The binder covered a surface of a bacterial acyltransferase made mostly of loops and short strands, where nonpolar side chains lay among histidines, asparagines and lysines. It met this surface with two helices joined by a loop.

Target sequence: MGNKIRVWYMSRVLKILKPSKETFVENKVYIGNAKQVNIGEGVQINENVFIQGATIGNYVMIAPNVSLLANMHKHDRIDIPIAKQGKTRGKPVIIEDDVWLGRNVIVMPGVKIEKGSIIAAGAIVTKDVPSYTVYGGIPAKFIKNRT

Starting minibinder, 65 residues: SEEEETLAEIEVYFKGFIADFEEEIADLEEELRAGDGEELRENIEFLRNLKAQFQAVLEKIKAKR

In silico complex, binder last:
């Protein structure tokens, strides 16, 4: 029953998720900034998922240990440490409907993953992914179209 | 190459994220010492696991270069 409480909390308290009967949120799901998070209906979120910021459409499946990143350190100066250069403004990830994110996938800030796409396990996604494609690897690259 | 440049950029980004995780862990550890908190310990554990995950990917990238 922990799942129903987590879905209720995210929907009614945080107001970031549209619930449905297919919706579930597993244990150890962390939201970085609720103001940068919006989640559609039918979304399934497995354990150890980090959502720093993202707009997530309907019927998205998120496997365990996925990270959706929104901020990163500025790093364009070489005369001072990266840690002292501040951070970029929030750039939430955009995950469109019917996307499946494999386990251990990391999506870099501002990336858009278009409708119906599949990201293979372990991929690091640095660029937008076109609709109805399969991407994978480090960095993630086109593997094939979905049939 | 374009792929080598992309891997180098990922390496820089991940070092930044790891530094962020370390800083937040240190802040939470200080807060934990000031008071009792099961939630604080859970958050620290989550960040440590996240840091370990990012560090492992960083090692894979270094091996590919």
């Amino acid at each position: 029953m922990g799942n129903k409480i987590r879905v209720w909390y995210m929907s009614r308290v945080l107001k970031i998720l549209k619930p449905s009967k297919e919706t579930f949120v597993e244990n150890k799901v962390y939201i970085g900034n609720a103001k940068q998070v919006n989640i559609g209906e039918g979304v399934q979120i497995n354990e150890n998922v980090f959502i720093q910021g993202a707009t997530i459409g309907n019927y998205v499946m998120i496997a365990p240990n996925v990270s959706l990143l929104a901020n990163m350190h500025k790093h364009d100066r070489i005369d001072i440490p990266i840690a002292k250069q501040g951070k970029t403004r929030g750039k939430p990830v955009i995950i469109e409907d019917d996307v499946w994110l494999g386990r251990n996938v990391i999506v870099m800030p501002g990336v858009k993953i278009e409708k119906g796409s599949i990201i293979a396990a372990g991929a690091i996604v640095t660029k937008d992914v076109p609709s109805y494609t399969v991407y994978g690897g480090i960095p993630a690259k086109f593997i094939k179209n979905r049939t | 190459s374009e792929e080598e440049e992309t891997l180098a950029e990922i390496e820089v980004y991940f070092k930044g994220f790891i530094a962020d995780f370390e800083e937040e862990i240190a802040d939470l550890e200080e807060e934990l010492r000031a008071g009792d908190g099961e939630e604080l310990r859970e958050n620290i554990e989550f960040l440590r696991n996240l840091k370990a995950q990012f560090q492992a990917v960083l090692e894979k990238i270094k091996a590919k270069r």

All structures and binding effects described here were predicted by computation, and none was measured at the bench. Every substitution was made in the binder, and each design was built on, and compared with, the best design so far.

## Design 1: Positions 57 and 61

Val57→Phe with Ile61→Trp was predicted to bind far worse. In the starting design, these second-helix residues rested on target Ile124 and Ile138, respectively. With both enlarged, the binder could not be placed reliably, which suggested too little room for at least one ring.

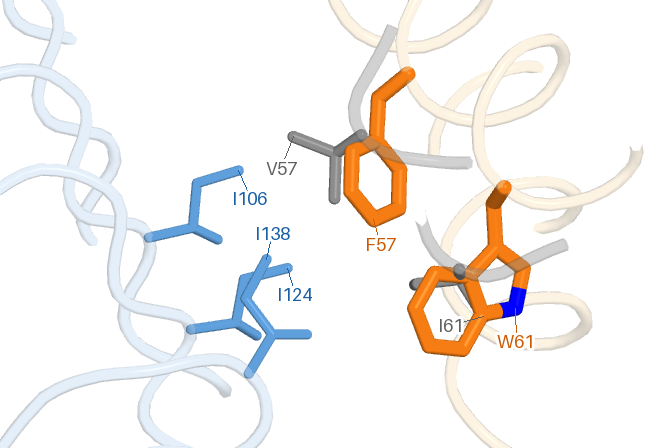
Val57→Phe and Ile61→Trp near target Ile106, Ile124 and Ile138, with old side chains gray, new ones orange and target residues blue. In every panel, a dashed line is a polar contact in that particular model; some don't hold up in repeat predictions, and the text doesn't count them.

## Design 2: Positions 42 and 46

The calculation strongly disfavored Glu42→Gly with Phe46→Tyr. Binder Phe46 had lain against target Tyr30, Asn48, Val49 and Phe50, whereas tyrosine kept only Tyr30. Position 42 made no lasting contact either way. The added hydroxyl may have fitted poorly, or the flexible glycine may have weakened the second helix.

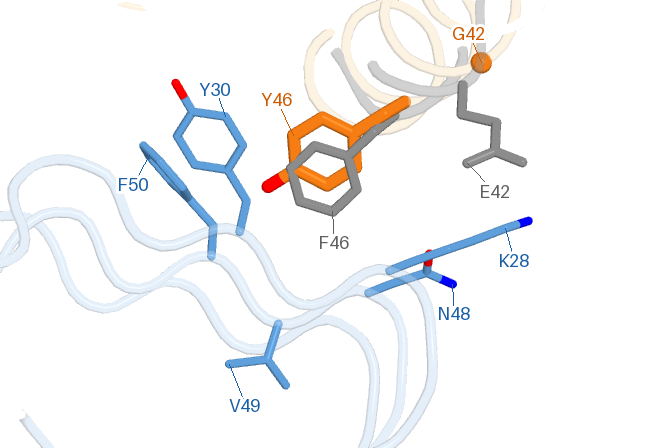
Phe46→Tyr and Glu42→Gly, with target Tyr30, Asn48, Val49 and Phe50.

## Design 3: Positions 3 and 50

Together, Glu3→Leu and Leu50→Phe were predicted to diminish binding greatly. Binder Glu3 had formed a salt bridge with target Lys141, and binder Leu50 had leaned on target Phe50. No dependable complex emerged, so the lost charge and the added bulk both remained possible causes.

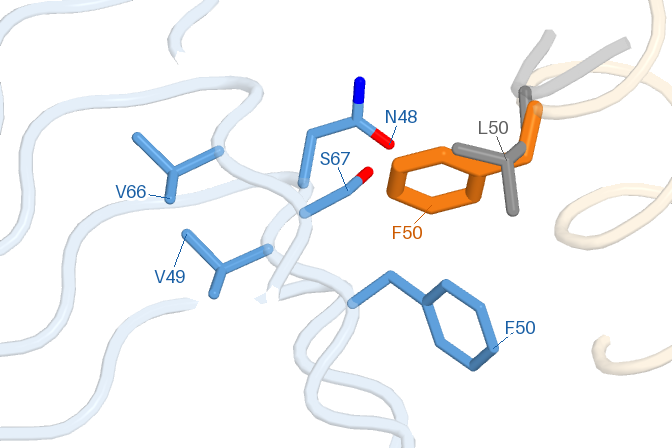
Leu50→Phe near target Asn48, Val49, Phe50, Val66 and Ser67.

## Design 4: Position 13

Tyr13→Asp was predicted to boost binding and was carried forward. On the first helix, tyrosine had touched target Met72, His75 and Met108, while aspartate only grazed Met108. Binder Phe17 lost target Asn71, but binder Asn43, Ile61 and Lys64 gained packing against target Tyr30, Ile124 and Ile138, respectively. Removing a bulky ring may have let the other helix settle closer.

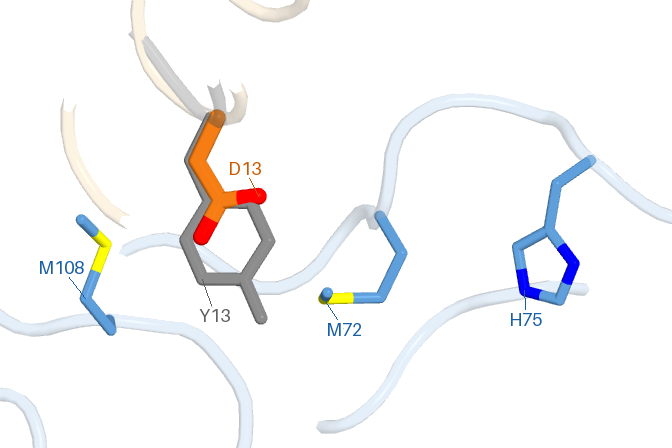
Tyr13→Asp beside target Met72, His75 and Met108.

## Design 5: Position 3

With Glu3→Trp alone, the design was predicted to bind much worse. Glutamate had lain along target Pro139 and Lys141, pairing with the lysine's positive charge. Tryptophan scarcely reached that lysine, and binder Ile61 lost target Ile124. A large neutral ring apparently could not replace the salt bridge.

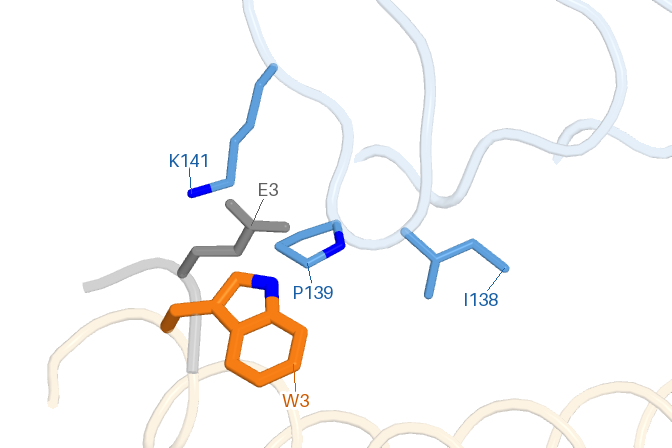
Glu3→Trp near target Ile138, Pro139 and Lys141.

## Design 6: Positions 17 and 37

Phe17→Tyr with Gly37→Ser was favored by the calculation, giving a new best design so far. The ring stayed on target Leu69, left Met108 and gained a hydrogen bond to the backbone of target Asn71, as a hydroxyl allows. Binder Ile61 lost target Ile124. Position 37, in the binder's loop, had no stable contact before or after, but an effect on loop shape could not be excluded.

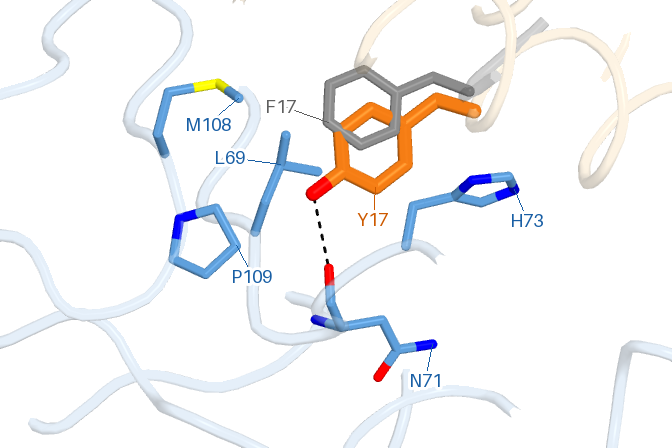
Phe17→Tyr among target Leu69, Asn71, His73 and Met108.

## Design 7: Positions 17 and 46

Tyr17→Phe with Phe46→Ser was predicted to diminish binding. Binder residue 17 lost its hydrogen bond and lay against target Leu69, Met108 and Pro109. The small serine kept target Tyr30 but gave up Lys28, Asn48, Val49 and Phe50. Binder Leu47 gained target Tyr30, while binder Val57 lost target Ile124. Uncovering the patch beneath position 46 was a plausible cost, though it was not tested alone.

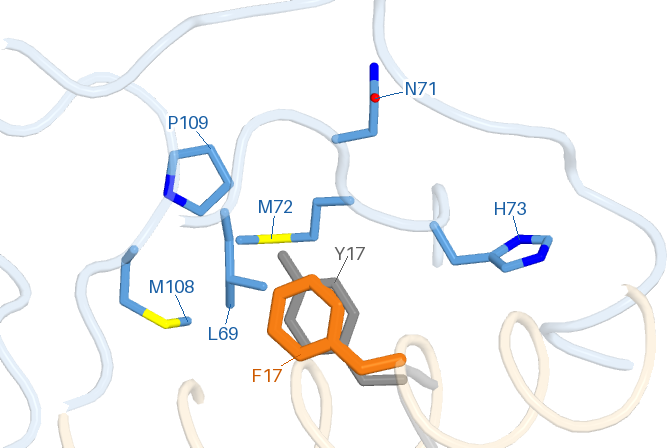
Tyr17→Phe among target Leu69, Asn71, Met108 and Pro109.

## Design 8: Positions 2 and 61

The pair Glu2→Asn and Ile61→Glu was heavily disfavored by the calculation. Neutral asparagine lost the salt bridge to target Lys127. Binder Glu61 pressed on target Ile138, which isoleucine had only brushed, and binder Val57 lost target Ile124. Either the broken charge pair or a carboxylate set against a nonpolar side chain could have been costly.

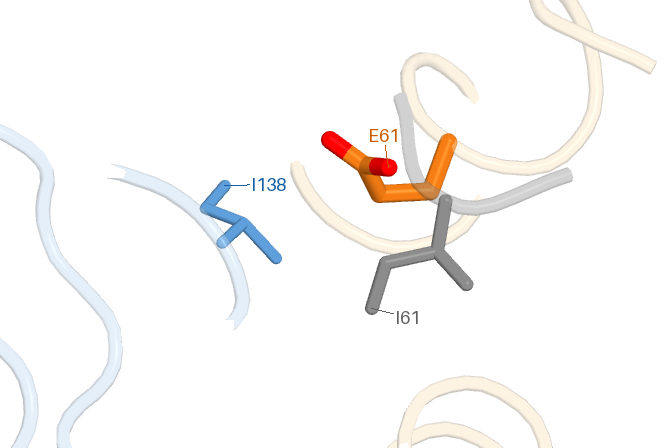
Ile61→Glu beside target Ile138.

## Design 9: Positions 7 and 23

Leu7→Asn with Glu23→Val left predicted binding about the same and was not kept. Leucine's packing on target Ile138 and Pro139 faded to a light touch, and position 23 stayed off the interface. New contacts may have compensated: binder Asp13 and Lys64 hydrogen-bonded to target His75 and the Ile138 backbone, respectively, and binder Tyr17 met target His73.

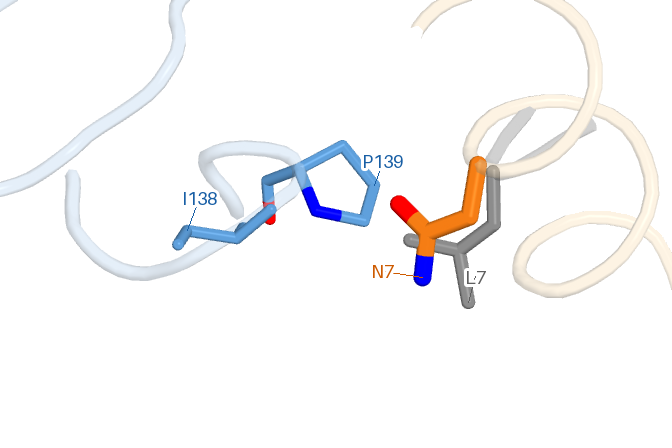
Leu7→Asn beside target Ile138 and Pro139.

## Design 10: Positions 15 and 16

Lys15→Arg with Gly16→Phe was neither favored nor disfavored by the calculation, so neither was retained. Glycine's backbone hydrogen bond to target His73 gave way to ring packing on target His73, His75 and Ile82, perhaps an even trade. Binder Ile61 gained target Ile124, binder Ile10 lost target Thr126, and position 15 had no regular partner.

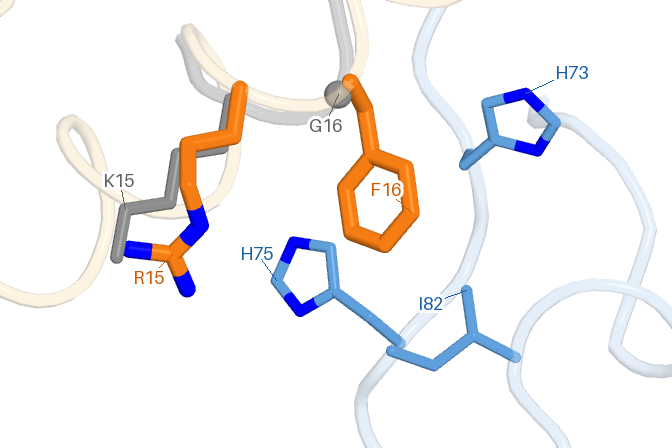
Gly16→Phe and Lys15→Arg, with target His73, His75 and Ile82.

## Design 11: Positions 17 and 20

The design carrying Tyr17→Thr and Asp20→Lys was predicted to bind far worse. Tyrosine had engaged target Leu69 and Asn71, while aspartate had a hydrogen bond to target His73 and a salt bridge to Lys87. The new arrangement was uncertain, but threonine may have been too short, and lysine may have repelled target Lys87.

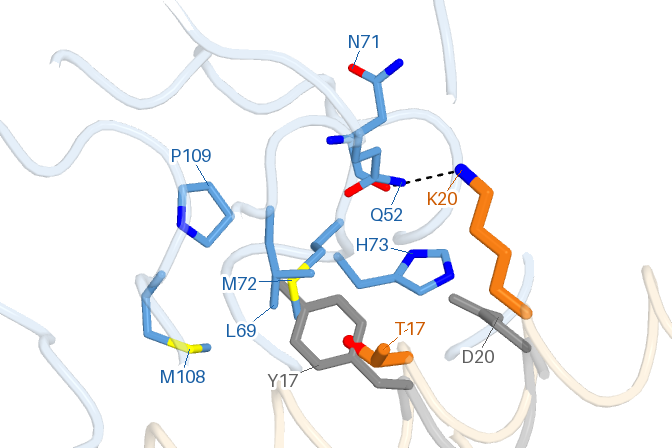
Tyr17→Thr and Asp20→Lys near target Leu69, Asn71 and His73.

## Design 12: Positions 10 and 47

Ile10→Leu with Leu47→Phe was predicted to bind better and became the best design so far. Binder Leu10, branching farther from the backbone, kept target Ile124 and Thr126 and added Met108. Binder Phe47 reached target Tyr30, where leucine had made no steady contact. Binder Tyr17 and Lys60 also gained target Met108 and Ile138, respectively. Fuller packing probably helped, though neither substitution could be credited alone.

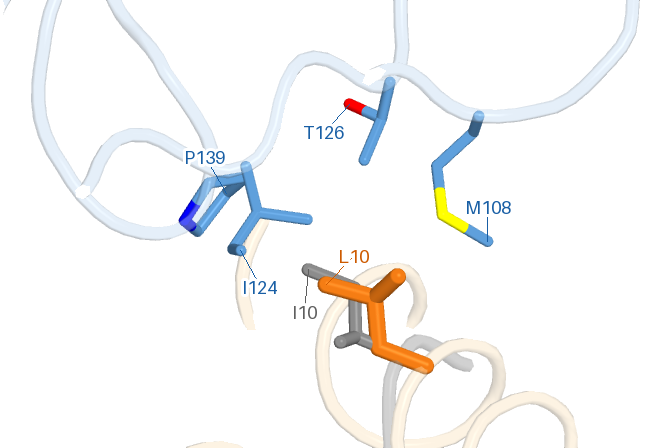
Ile10→Leu among target Met108, Ile124, Thr126 and Pro139.

## Design 13: Positions 10 and 24

The calculation disfavored Leu10→Phe with Glu24→Met. The ring kept target Ile124 and Thr126 but exchanged Met108 for Ile138 and Pro139. Binder Leu7, Tyr17 and Val57 lost target Pro139, Met108 and Ile124, respectively, suggesting that it crowded its neighbors. Position 24 also lost a faint contact with target Tyr30.

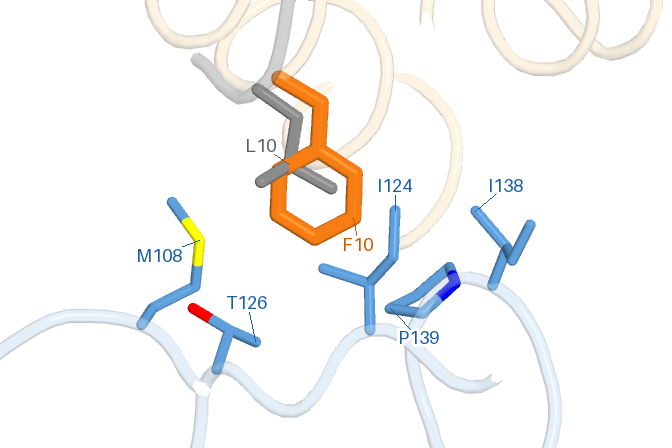
Leu10→Phe among target Met108, Ile124, Thr126, Ile138 and Pro139.

## Design 14: Positions 17 and 61

Tyr17→Phe with Ile61→Val was predicted to bind about equally well and was set aside. Phenylalanine kept target Leu69 and Met108 and added Met72, but lost His73 and the Asn71 hydrogen bond. Binder Phe14 lost target Met108, and position 61 still only skimmed target Ile138. The tyrosine hydroxyl therefore seemed dispensable in this setting.

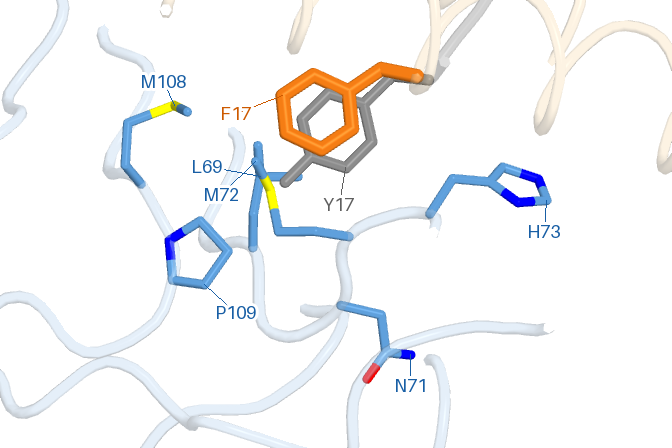
Tyr17→Phe near target Leu69, Asn71, Met72, His73 and Met108.

## Design 15: Position 16

Gly16→Asn made little difference to predicted binding and was not adopted. Asparagine found no lasting partner, binder positions 16 and 20 both lost hydrogen bonds to target His73, and binder Tyr17 lost target Met108. The contacts did not explain why these losses were tolerated.

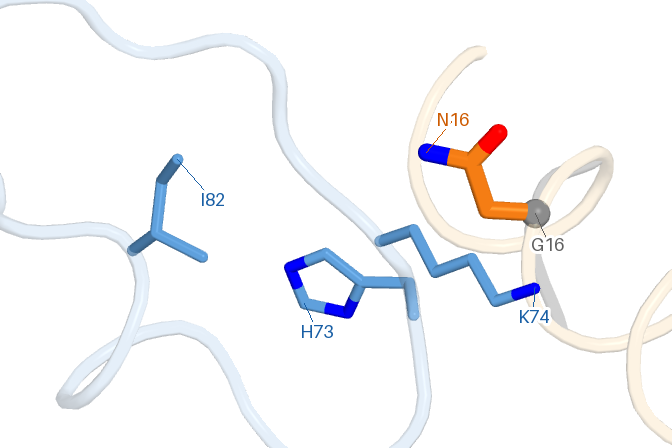
Gly16→Asn near target His73, Lys74 and Ile82.

## Design 16: Positions 12 and 49

After Val12→Leu and Asn49→Lys, predicted binding was essentially unchanged, and neither was kept. The longer leucine settled on target His75 and Ile82, lysine lay against target Asn48, and binder Asp13 gained a hydrogen bond to target His75. Both original residues had made only glancing contacts, so closer contact here apparently added little.

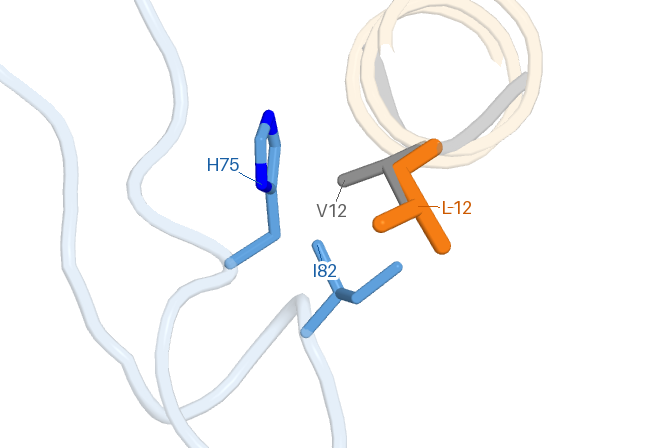
Val12→Leu beside target His75 and Ile82.

## Design 17: Positions 6 and 16

The calculation was indifferent to Thr6→Val with Gly16→His, and the best design so far stood. Valine, similar in shape to threonine, kept target Thr126 and Pro139. Histidine replaced glycine's backbone hydrogen bond to target His73 with packing, perhaps of similar worth, while binder Tyr17 lost target Met108.

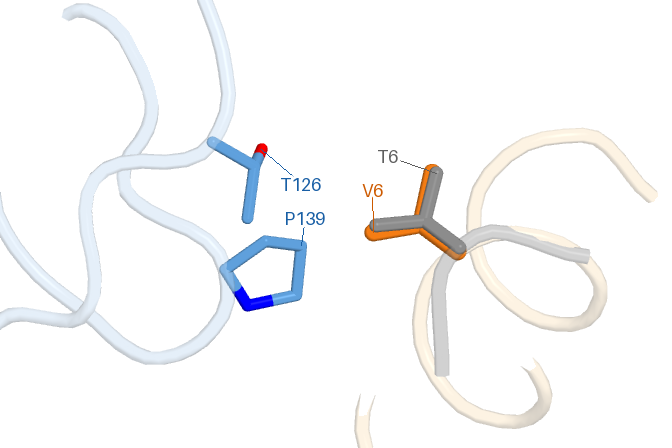
Thr6→Val beside target Thr126 and Pro139.

## Design 18: Positions 14 and 17

Phe14→Ser with Tyr17→Met was predicted to diminish binding sharply. Binder Phe14 had covered target Ile106, Met108 and Ile124, and binder Tyr17 had engaged target Leu69, Asn71, His73 and Met108. Without these rings the binder had no trustworthy placement, plausibly because too much central packing was gone.

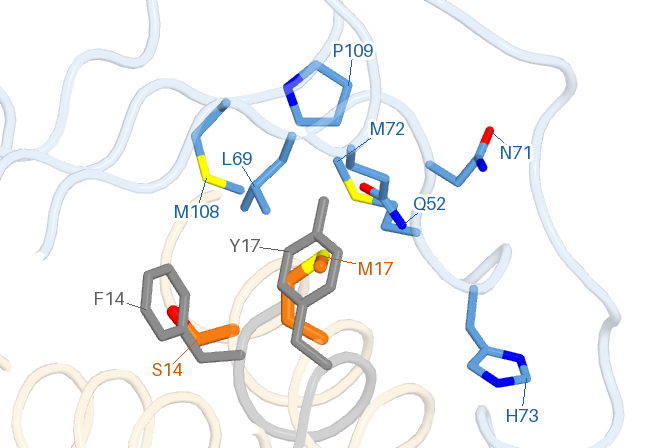
Phe14→Ser and Tyr17→Met, with target Leu69, Asn71, His73 and Met108.

## The overall best and the target's preferences

Design 12 was the best overall and was predicted to bind far better than the start. It carried Ile10→Leu, Tyr13→Asp, Phe17→Tyr, Gly37→Ser and Leu47→Phe, and its interface was modelled with confidence.

Final sequence: SEEEETLAELEVDFKGYIADFEEEIADLEEELRAGDSEELRENIEFFRNLKAQFQAVLEKIKAKR

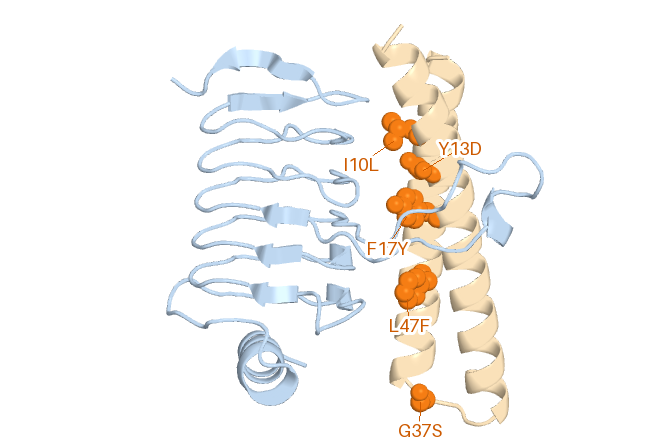
The final complex, with the target pale blue, the binder pale orange and side chains that differ from the start as orange spheres.

The predictions favored a closely fitted nonpolar center. Binder Leu10, Phe14, Phe54, Val57 and either tyrosine or phenylalanine at 17 covered the target's Leu69, Ile106, Met108 and Ile124. Binder Phe46, Phe47 and Leu50 covered the patch around target Tyr30 and Phe50. Glutamates at binder positions 2 and 3 paired with target Lys127 and Lys141, with the clearest evidence at 3, and aspartate was preferred to tyrosine at 13. Binder positions 6, 12 and 16 tolerated change without predicted gain.

The calculation disfavored designs that removed those glutamates, put large rings at binder positions 10, 50, 57 and 61, replaced Phe46, or lost the ring at 17 together with Phe14 or Asp20. Most of these warnings came from paired substitutions, so they applied more firmly to the pairs than to any one residue.